Nanobody mutants against a TIGR04076 family protein

Target, a TIGR04076 family protein: MTETPDGDMDIYDLRVTVDRIEGRSVCGMAVGDHFELTDSAHLKLPDGQHFCVYALASVLPFLAAKQRDLAAGDWLAQDSHFACPDPEERLVMKVERTCRRRMNSADLT

Starting nanobody, numbered sequentially along the chain: QVQLQESGGGLVQPGGSLRLSCAASGTPFEFLLLGWYRQAPGKERELVASINFLGAAAYAESVEGRFTISRDNVKNTLYLQMNSLKPEDTAMYYCRDITYDSWGQGTQVTVSS

Predicted starting complex, target first:
């Protein structure tokens, strides 16, 4: 399902995008701000733009699982939304799979 | 999709207390940003309180010190303890999963002398 017997597997690149902000943003974030996770472990930001470390921290634990093939019933296999920890900000991010890449598990971090 | 069902509304006198409950089912409850909203007749729906997955809460100024939001991740239930109720608190109260933007059907709270 997620890995062949010789360690070859498909890994998705991800894009994390601020989908909604319903309160006051305290980290200078705006709807549409994003980062990408590429090549299994490379976090990429647009041209010198920032992404709030606390918003990042709220989504980070789920990214490795979301990069892999998942059973259809897994809640991470479907639309994935995550909220920033600040309850007043009500900042919600979505996580989308983008590119699918063939990689070997020996080369993954 | 999270499904939400509120209960615990009713008629109380000023200064009284009520506890609202919201039973949730569906997507893992423990990771959600949750909130209580209210809508009085002729007014827009407003945030009353929100609570994140770590239990940190925020409150509207009008209810701070009187209302307490809490969550039970074992029972998948969100609560709102409302103390020192005022006639201005009269409204339909809604449970919301802010993360996936799902709403309950609401429970009426009426505070009258």

All structures and binding outcomes here are computed predictions, and none has been checked by experiment.

Mutant 1. D101T changes a CDR3 aspartate that only grazes the target's Arg20. The modelled interaction stays about the same. Thr101 forms a hydrogen bond to Arg20, but it also removes a negative charge near that arginine, and the two effects may cancel. The starting design remains the parent sequence.

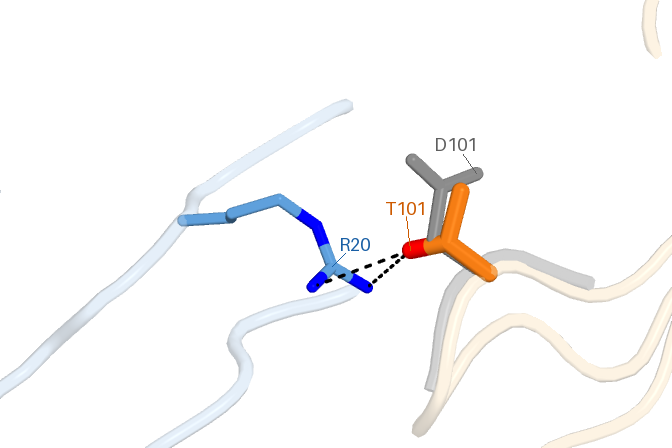
D101T beside target Arg20, with the old side chain in gray, the new one in orange and target residues in blue. Each close-up shows one of several predicted models, with close polar atoms joined by dashes; a bond that most other predictions lack is treated as absent in the text.

Mutant 2. S50R replaces a CDR2 serine that hydrogen-bonds to the backbone of target Pro87. The modelled interaction gets much weaker, and the nanobody cannot be placed reliably on the target. A long, positive side chain here probably crowds the Pro87 loop and is repelled by the target's nearby Arg90. Ser50 stays.

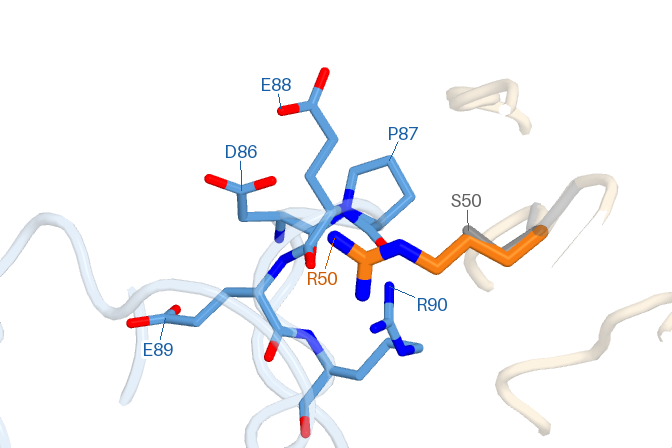
S50R overlaid on the parent pose, with target Asp86, Pro87, Glu88, Glu89 and Arg90.

Mutant 3. I98F acts on CDR3, where Ile98 makes a backbone hydrogen bond to target Arg20 and rests against target Arg90. The result is a far weaker modelled interaction with no dependable binding geometry. Both side chains are hydrophobic, so the likely difficulty is the size and shape of the ring. The change is dropped.

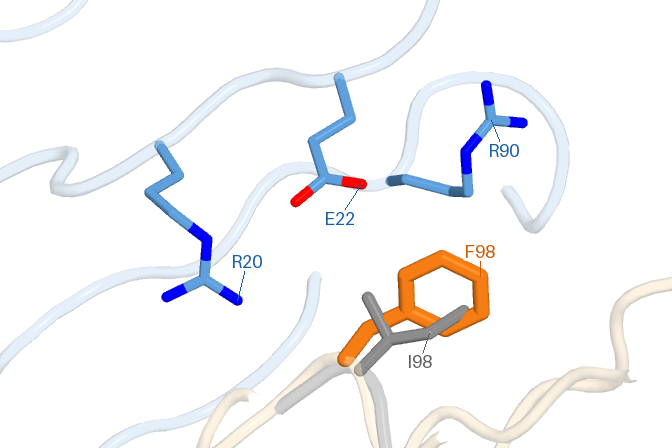
I98F with target Arg20, Glu22 and Arg90.

Mutant 4. A56S adds a hydroxyl to a CDR2 alanine that brushes target Pro87. The modelled interaction is essentially unchanged. Ser56 touches the proline just as lightly, and its hydroxyl appears to find no partner on the target. The parent sequence keeps Ala56.

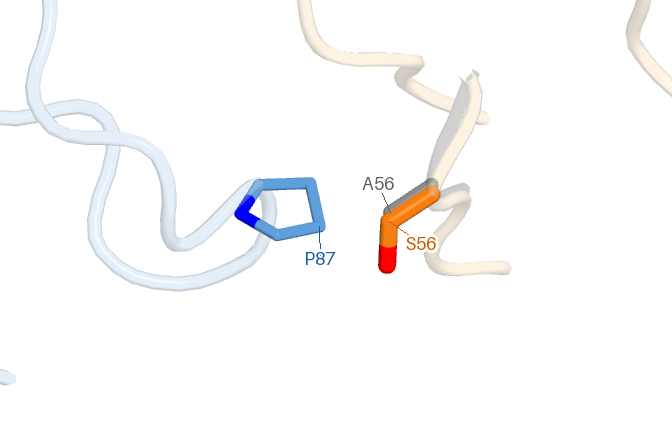
A56S next to target Pro87.

Mutant 5. F31I+Y100N alters two loops. In CDR1, Phe31 lies against target Phe62 and Trp75. In CDR3, Tyr100 hydrogen-bonds to the backbone of target Asp79 and His81 and contacts Ser80 and His81. The modelled interaction gets stronger. Ile31 keeps the hydrophobic contact with Phe62 and Trp75, while Asn100 gives up the tyrosine's hydrogen bonds and only skims Arg20 and His81. The contacts do not explain the gain, and neither change can be credited alone. This mutant becomes the parent sequence.

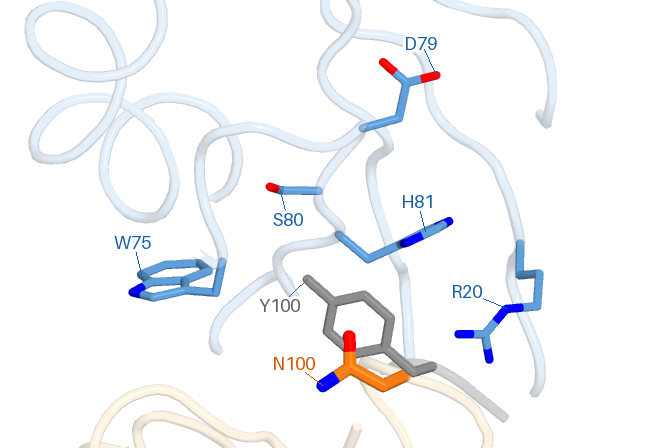
The Y100N change with target Arg20, Trp75, Asp79, Ser80 and His81.

Mutant 6. S50D puts an acidic side chain in place of the serine bonded to the backbone of target Pro87. A stronger modelled interaction follows. Asp50 sits against Pro87 and Arg90 and forms a salt bridge with Arg90. That charge pairing probably outweighs the loss of the serine's hydrogen bond and of the contact between the binder's Leu33 and Pro87. S50D joins the parent sequence.

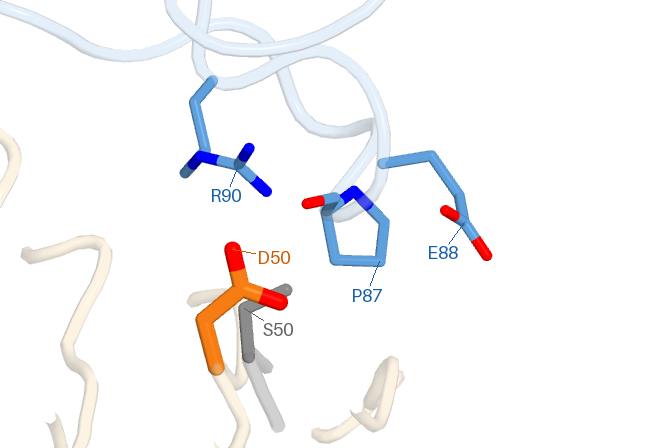
S50D with target Pro87, Glu88 and Arg90.

Mutant 7. L33K+R96L adds a positive charge to CDR1 and removes one from CDR3. Leu33 contacts target Ala83 and Arg90, and Arg96 forms a salt bridge with target Glu22 while lying close to the like charge of Arg20. The modelled interaction weakens sharply, leaving no trustworthy placement. Lysine would bring a positive charge toward Arg90, and leucine cannot pair with Glu22. Either could be responsible, and neither change is kept.

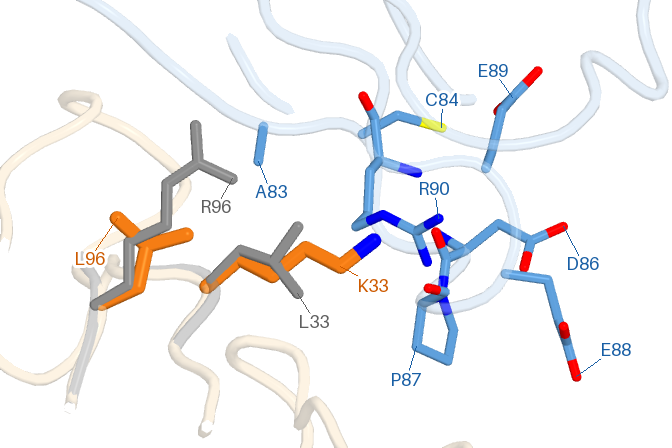
L33K+R96L overlaid on the parent pose, with target Ala83, Cys84 and Asp86 through Arg90.

Mutant 8. D50M substitutes a neutral, flexible side chain for the aspartate that touches target Pro87 and pairs with Arg90. The modelled interaction gets weaker. Met50 lies against Pro87, Glu88 and Arg90 but cannot form the salt bridge. Elsewhere, the binder's Ile31 reaches target Phe82 and its Leu33 regains Pro87, while its Asn52 loses packing against Pro85 and its Ala58 leaves Pro87. Nonpolar contact seems to replace the charge pair only in part, so Asp50 stays.

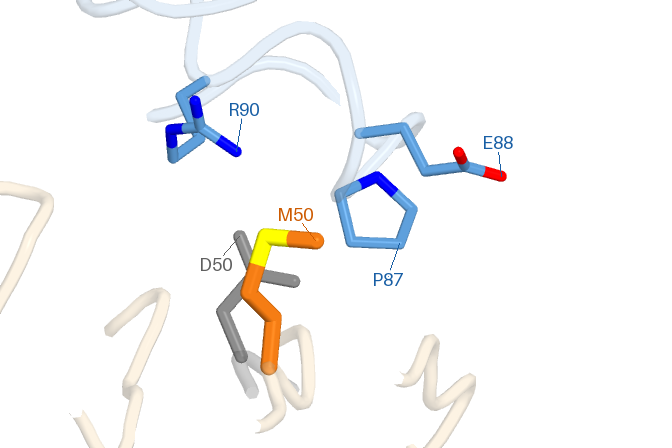
D50M with target Pro87, Glu88 and Arg90.

Mutant 9. I98F comes up again, now in the parent sequence carrying F31I+S50D+Y100N, where Ile98 still bonds to target Arg20 through its backbone and touches Arg90. Here too the modelled interaction is much weaker. Phe98 keeps these contacts, but the neighbouring Thr99 loses its backbone hydrogen bond to Arg20, and the binder's Asp101 comes close to the like charge of target Glu22. The ring apparently fits only by shifting the rest of CDR3. Ile98 is retained.

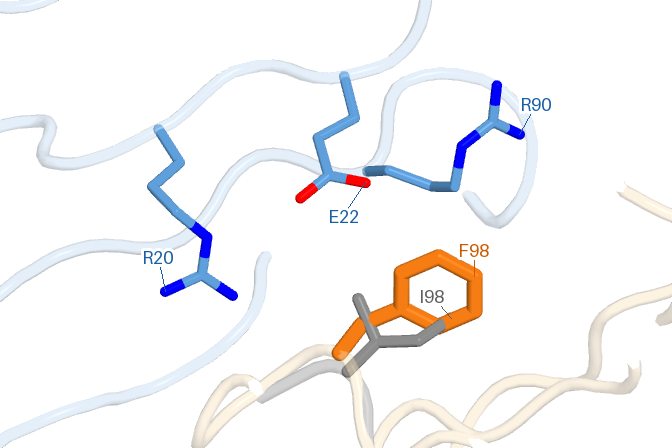
I98F with target Arg20, Glu22 and Arg90.

Mutant 10. N52S shortens a CDR2 asparagine that lies against target Pro85 and hydrogen-bonds to its backbone. The modelled interaction strengthens. Ser52 keeps both the bond and the packing. The binder's Leu54 now meets Pro85, its Ala56 settles on Pro87 and its Ile31 reaches Phe82, although its Asp101 loses contact with Arg20. The smaller side chain probably lets CDR2 sit closer to the target's prolines. N52S is carried into the parent sequence.

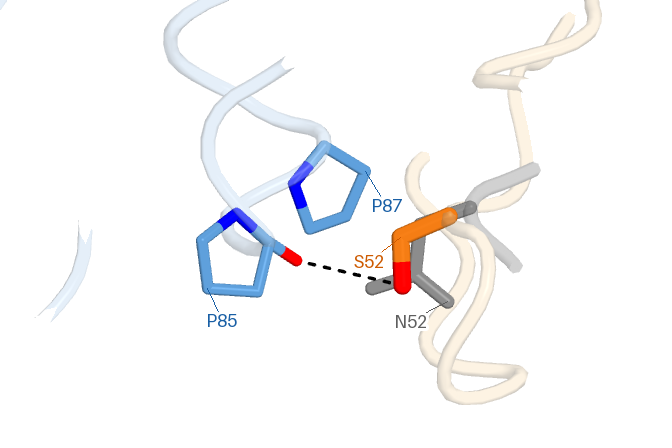
N52S with target Pro85 and Pro87.

Mutant 11. F53M exchanges a CDR2 ring that contacts target Ser58 and Pro85 for a flexible hydrophobic chain. There is no real change in the modelled interaction. Met53 stays on Pro85 and trades Ser58 for target Ala83 and Cys84, which suggests that covering Pro85 does not require an aromatic ring. The parent sequence keeps Phe53.

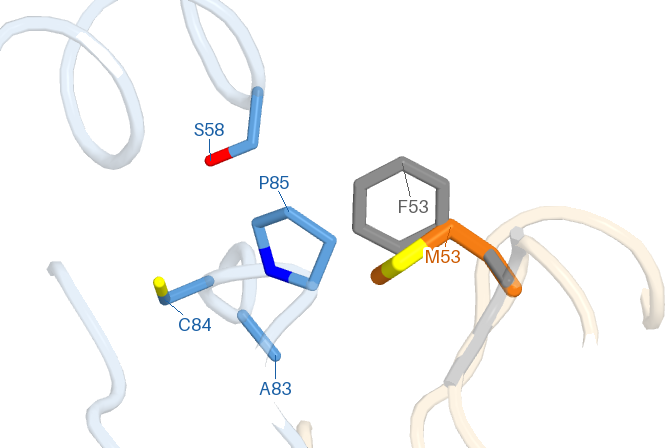
F53M with target Ser58, Ala83, Cys84 and Pro85.

Mutant 12. I98W places tryptophan where isoleucine touches target Arg90 and makes its backbone bond to Arg20. The modelled interaction becomes far weaker, and the position of the nanobody is uncertain. Together with the phenylalanine results, this suggests too little room for an aromatic side chain while CDR3 lies against Arg20. The change is discarded.

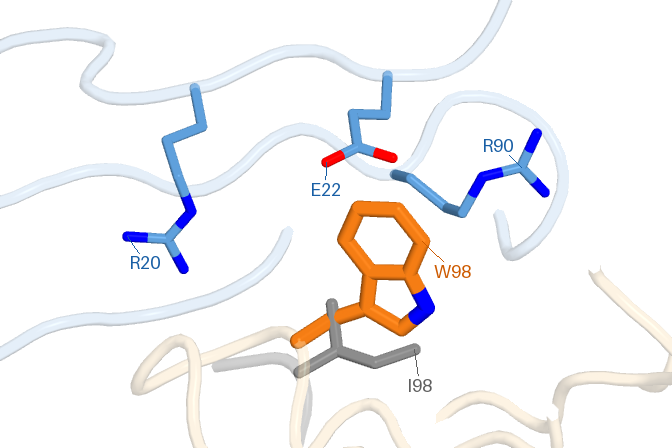
I98W with target Arg20, Glu22 and Arg90.

Mutant 13. L33I+R96S swaps the leucine on target Ala83 and Arg90 for its isomer, and replaces the arginine that pairs with target Glu22 near Arg20. The modelled interaction is greatly weakened, with no reliable arrangement of the two chains. As in mutant 7, the partner for Glu22 is gone, which makes the lost salt bridge a plausible common cause. Both mutants also alter Leu33, however, and isoleucine branches closer to the backbone and may fit poorly. Neither change is adopted.

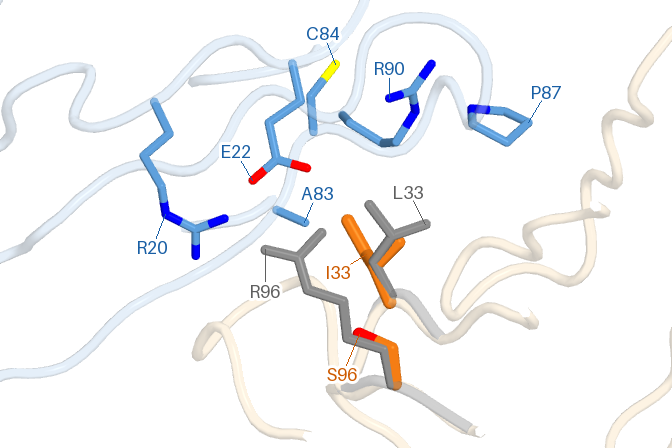
L33I+R96S overlaid on the parent pose, with target Arg20, Glu22, Ala83, Cys84, Pro87 and Arg90.

Mutant 14. A56V enlarges the CDR2 alanine that now rests on target Pro87. The modelled interaction holds roughly level. Val56 contacts the same proline and gains no other partner. Since serine was also neutral here, the position probably lies at a tolerant edge of the interface. Ala56 remains.

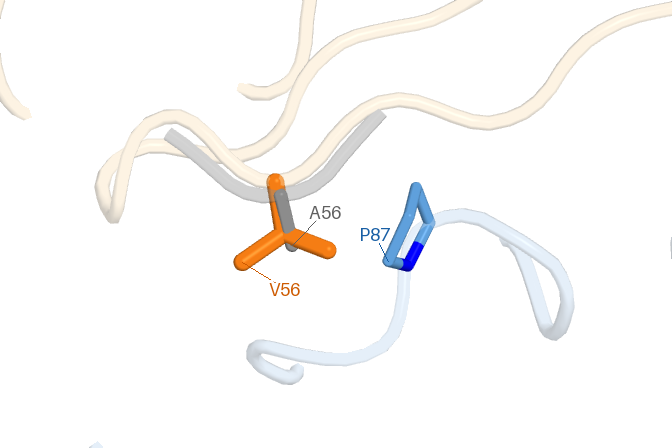
A56V next to target Pro87.

Mutant 15. N100S shortens the CDR3 asparagine that lightly touches target Arg20 and His81. The modelled interaction gets weaker. Ser100 grazes only Arg20, and the binder's Ile31 loses target Phe82, while its Phe53 gains Ala83 and Cys84 and its Thr99 gains Ala83. The interface may shift a little as a whole, but these mixed contacts give no clear reason for the decline. Asn100 stays in the parent sequence.

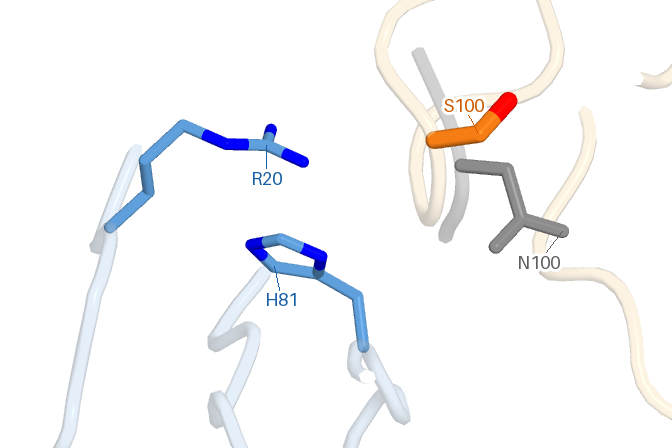
N100S with target Arg20 and His81.

Mutant 16. D50R reverses the charge of the residue that sits on target Pro87 and forms the salt bridge with Arg90. A much weaker modelled interaction results, without a credible docked position. As in mutant 2, arginine probably brings bulk and a like charge up against Arg90, and this time it also removes a favorable pairing. The parent sequence is unchanged.

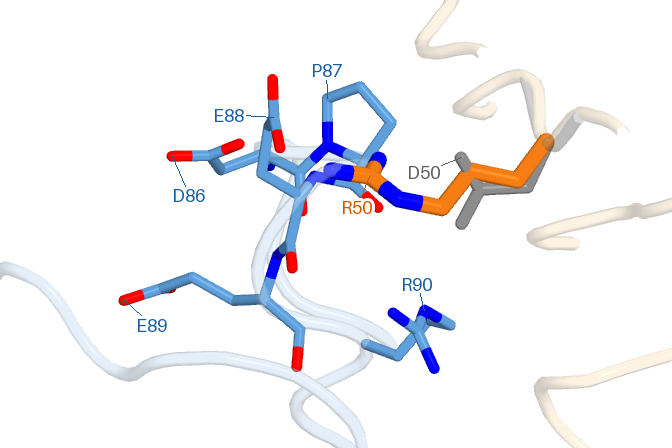
D50R overlaid on the parent pose, with target Asp86, Pro87, Glu88, Glu89 and Arg90.

Mutant 17. L33K+S52L replaces the leucine that contacts target Ala83 and Arg90, along with the serine that touches Pro85 and bonds to its backbone. The modelled interaction weakens severely, and no binding mode emerges with confidence. Lys33 may be repelled by Arg90, while Leu52 is bulky and lacks the side-chain hydrogen bonding that asparagine and serine offer. Their effects cannot be separated, and both changes are dropped.

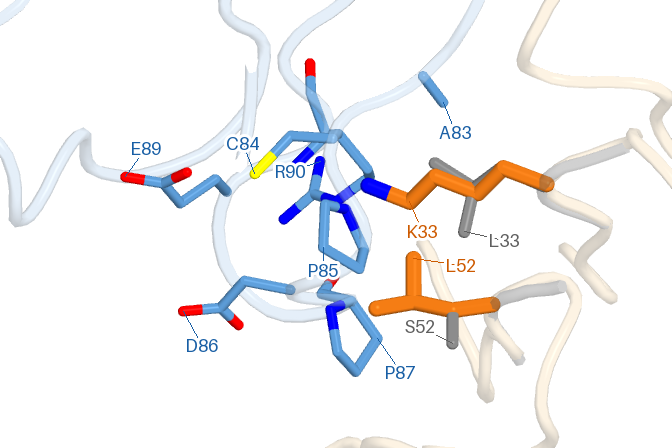
L33K+S52L overlaid on the parent pose, with target Ala83, Cys84, Pro85, Asp86, Pro87, Glu89 and Arg90.

Mutant 18. D50A trims the aspartate that contacts target Pro87 and pairs with Arg90 down to a methyl group. The modelled interaction is far weaker, and the nanobody has no well-defined placement. Alanine offers neither aspartate's charge, serine's hydroxyl nor methionine's reach, so it probably leaves this part of the interface unsupported. Asp50 is kept.

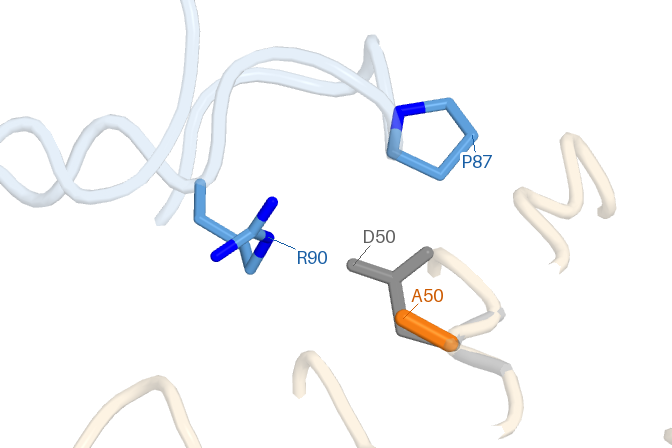
D50A overlaid on the parent pose, with target Pro87 and Arg90.

The best design overall is mutant 10, which carries F31I+S50D+N52S+Y100N. Its modelled interaction is much stronger than that of the starting nanobody, although the predicted interface is only moderately confident.

Final sequence: QVQLQESGGGLVQPGGSLRLSCAASGTPFEILLLGWYRQAPGKERELVADISFLGAAAYAESVEGRFTISRDNVKNTLYLQMNSLKPEDTAMYYCRDITNDSWGQGTQVTVSS

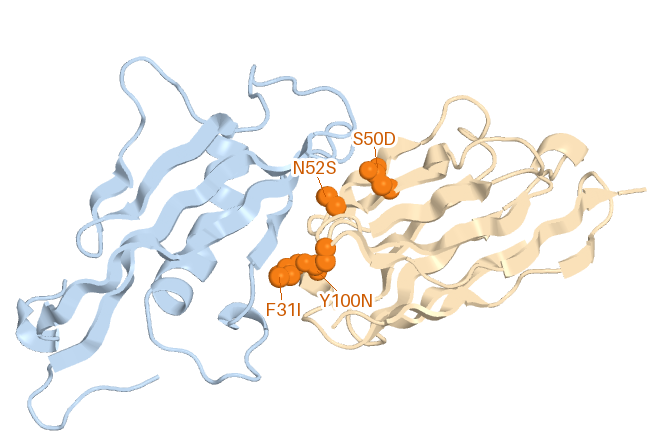
The whole final complex, with the target in pale blue, the binder in pale orange and the side chains that differ from the start as orange spheres.

Against this target, the predictions favor a binder that fits closely around the loop from Pro85 to Arg90. Binder position 50 does best with aspartate, which pairs with target Arg90. Position 52 prefers a small hydrogen-bonding side chain, with serine ahead of asparagine at the Pro85 backbone. Nonpolar binder residues surround them: phenylalanine or methionine at 53 and Leu54 on Pro85, Ala58 on Pro87 and Glu88, and Leu33 and framework Leu47 on Arg90. Position 56 accepts alanine, serine or valine.

The target's aromatic patch of Phe62, Trp75 and Phe82 takes hydrophobic contact from the binder's Ile31, with Pro28 also on Trp75. In CDR3, the predictions favor isoleucine at 98, with the backbones of Ile98 and Thr99 bonded to target Arg20, and asparagine over serine at 100. The binder's Leu33 and its Arg96, the partner of target Glu22, are best preserved, though neither was changed alone. The choices to avoid are arginine or alanine at 50, to a lesser degree methionine there, and phenylalanine or tryptophan at 98. Lysine at 33 and leucine at 52 are also suspect, on evidence from paired changes only.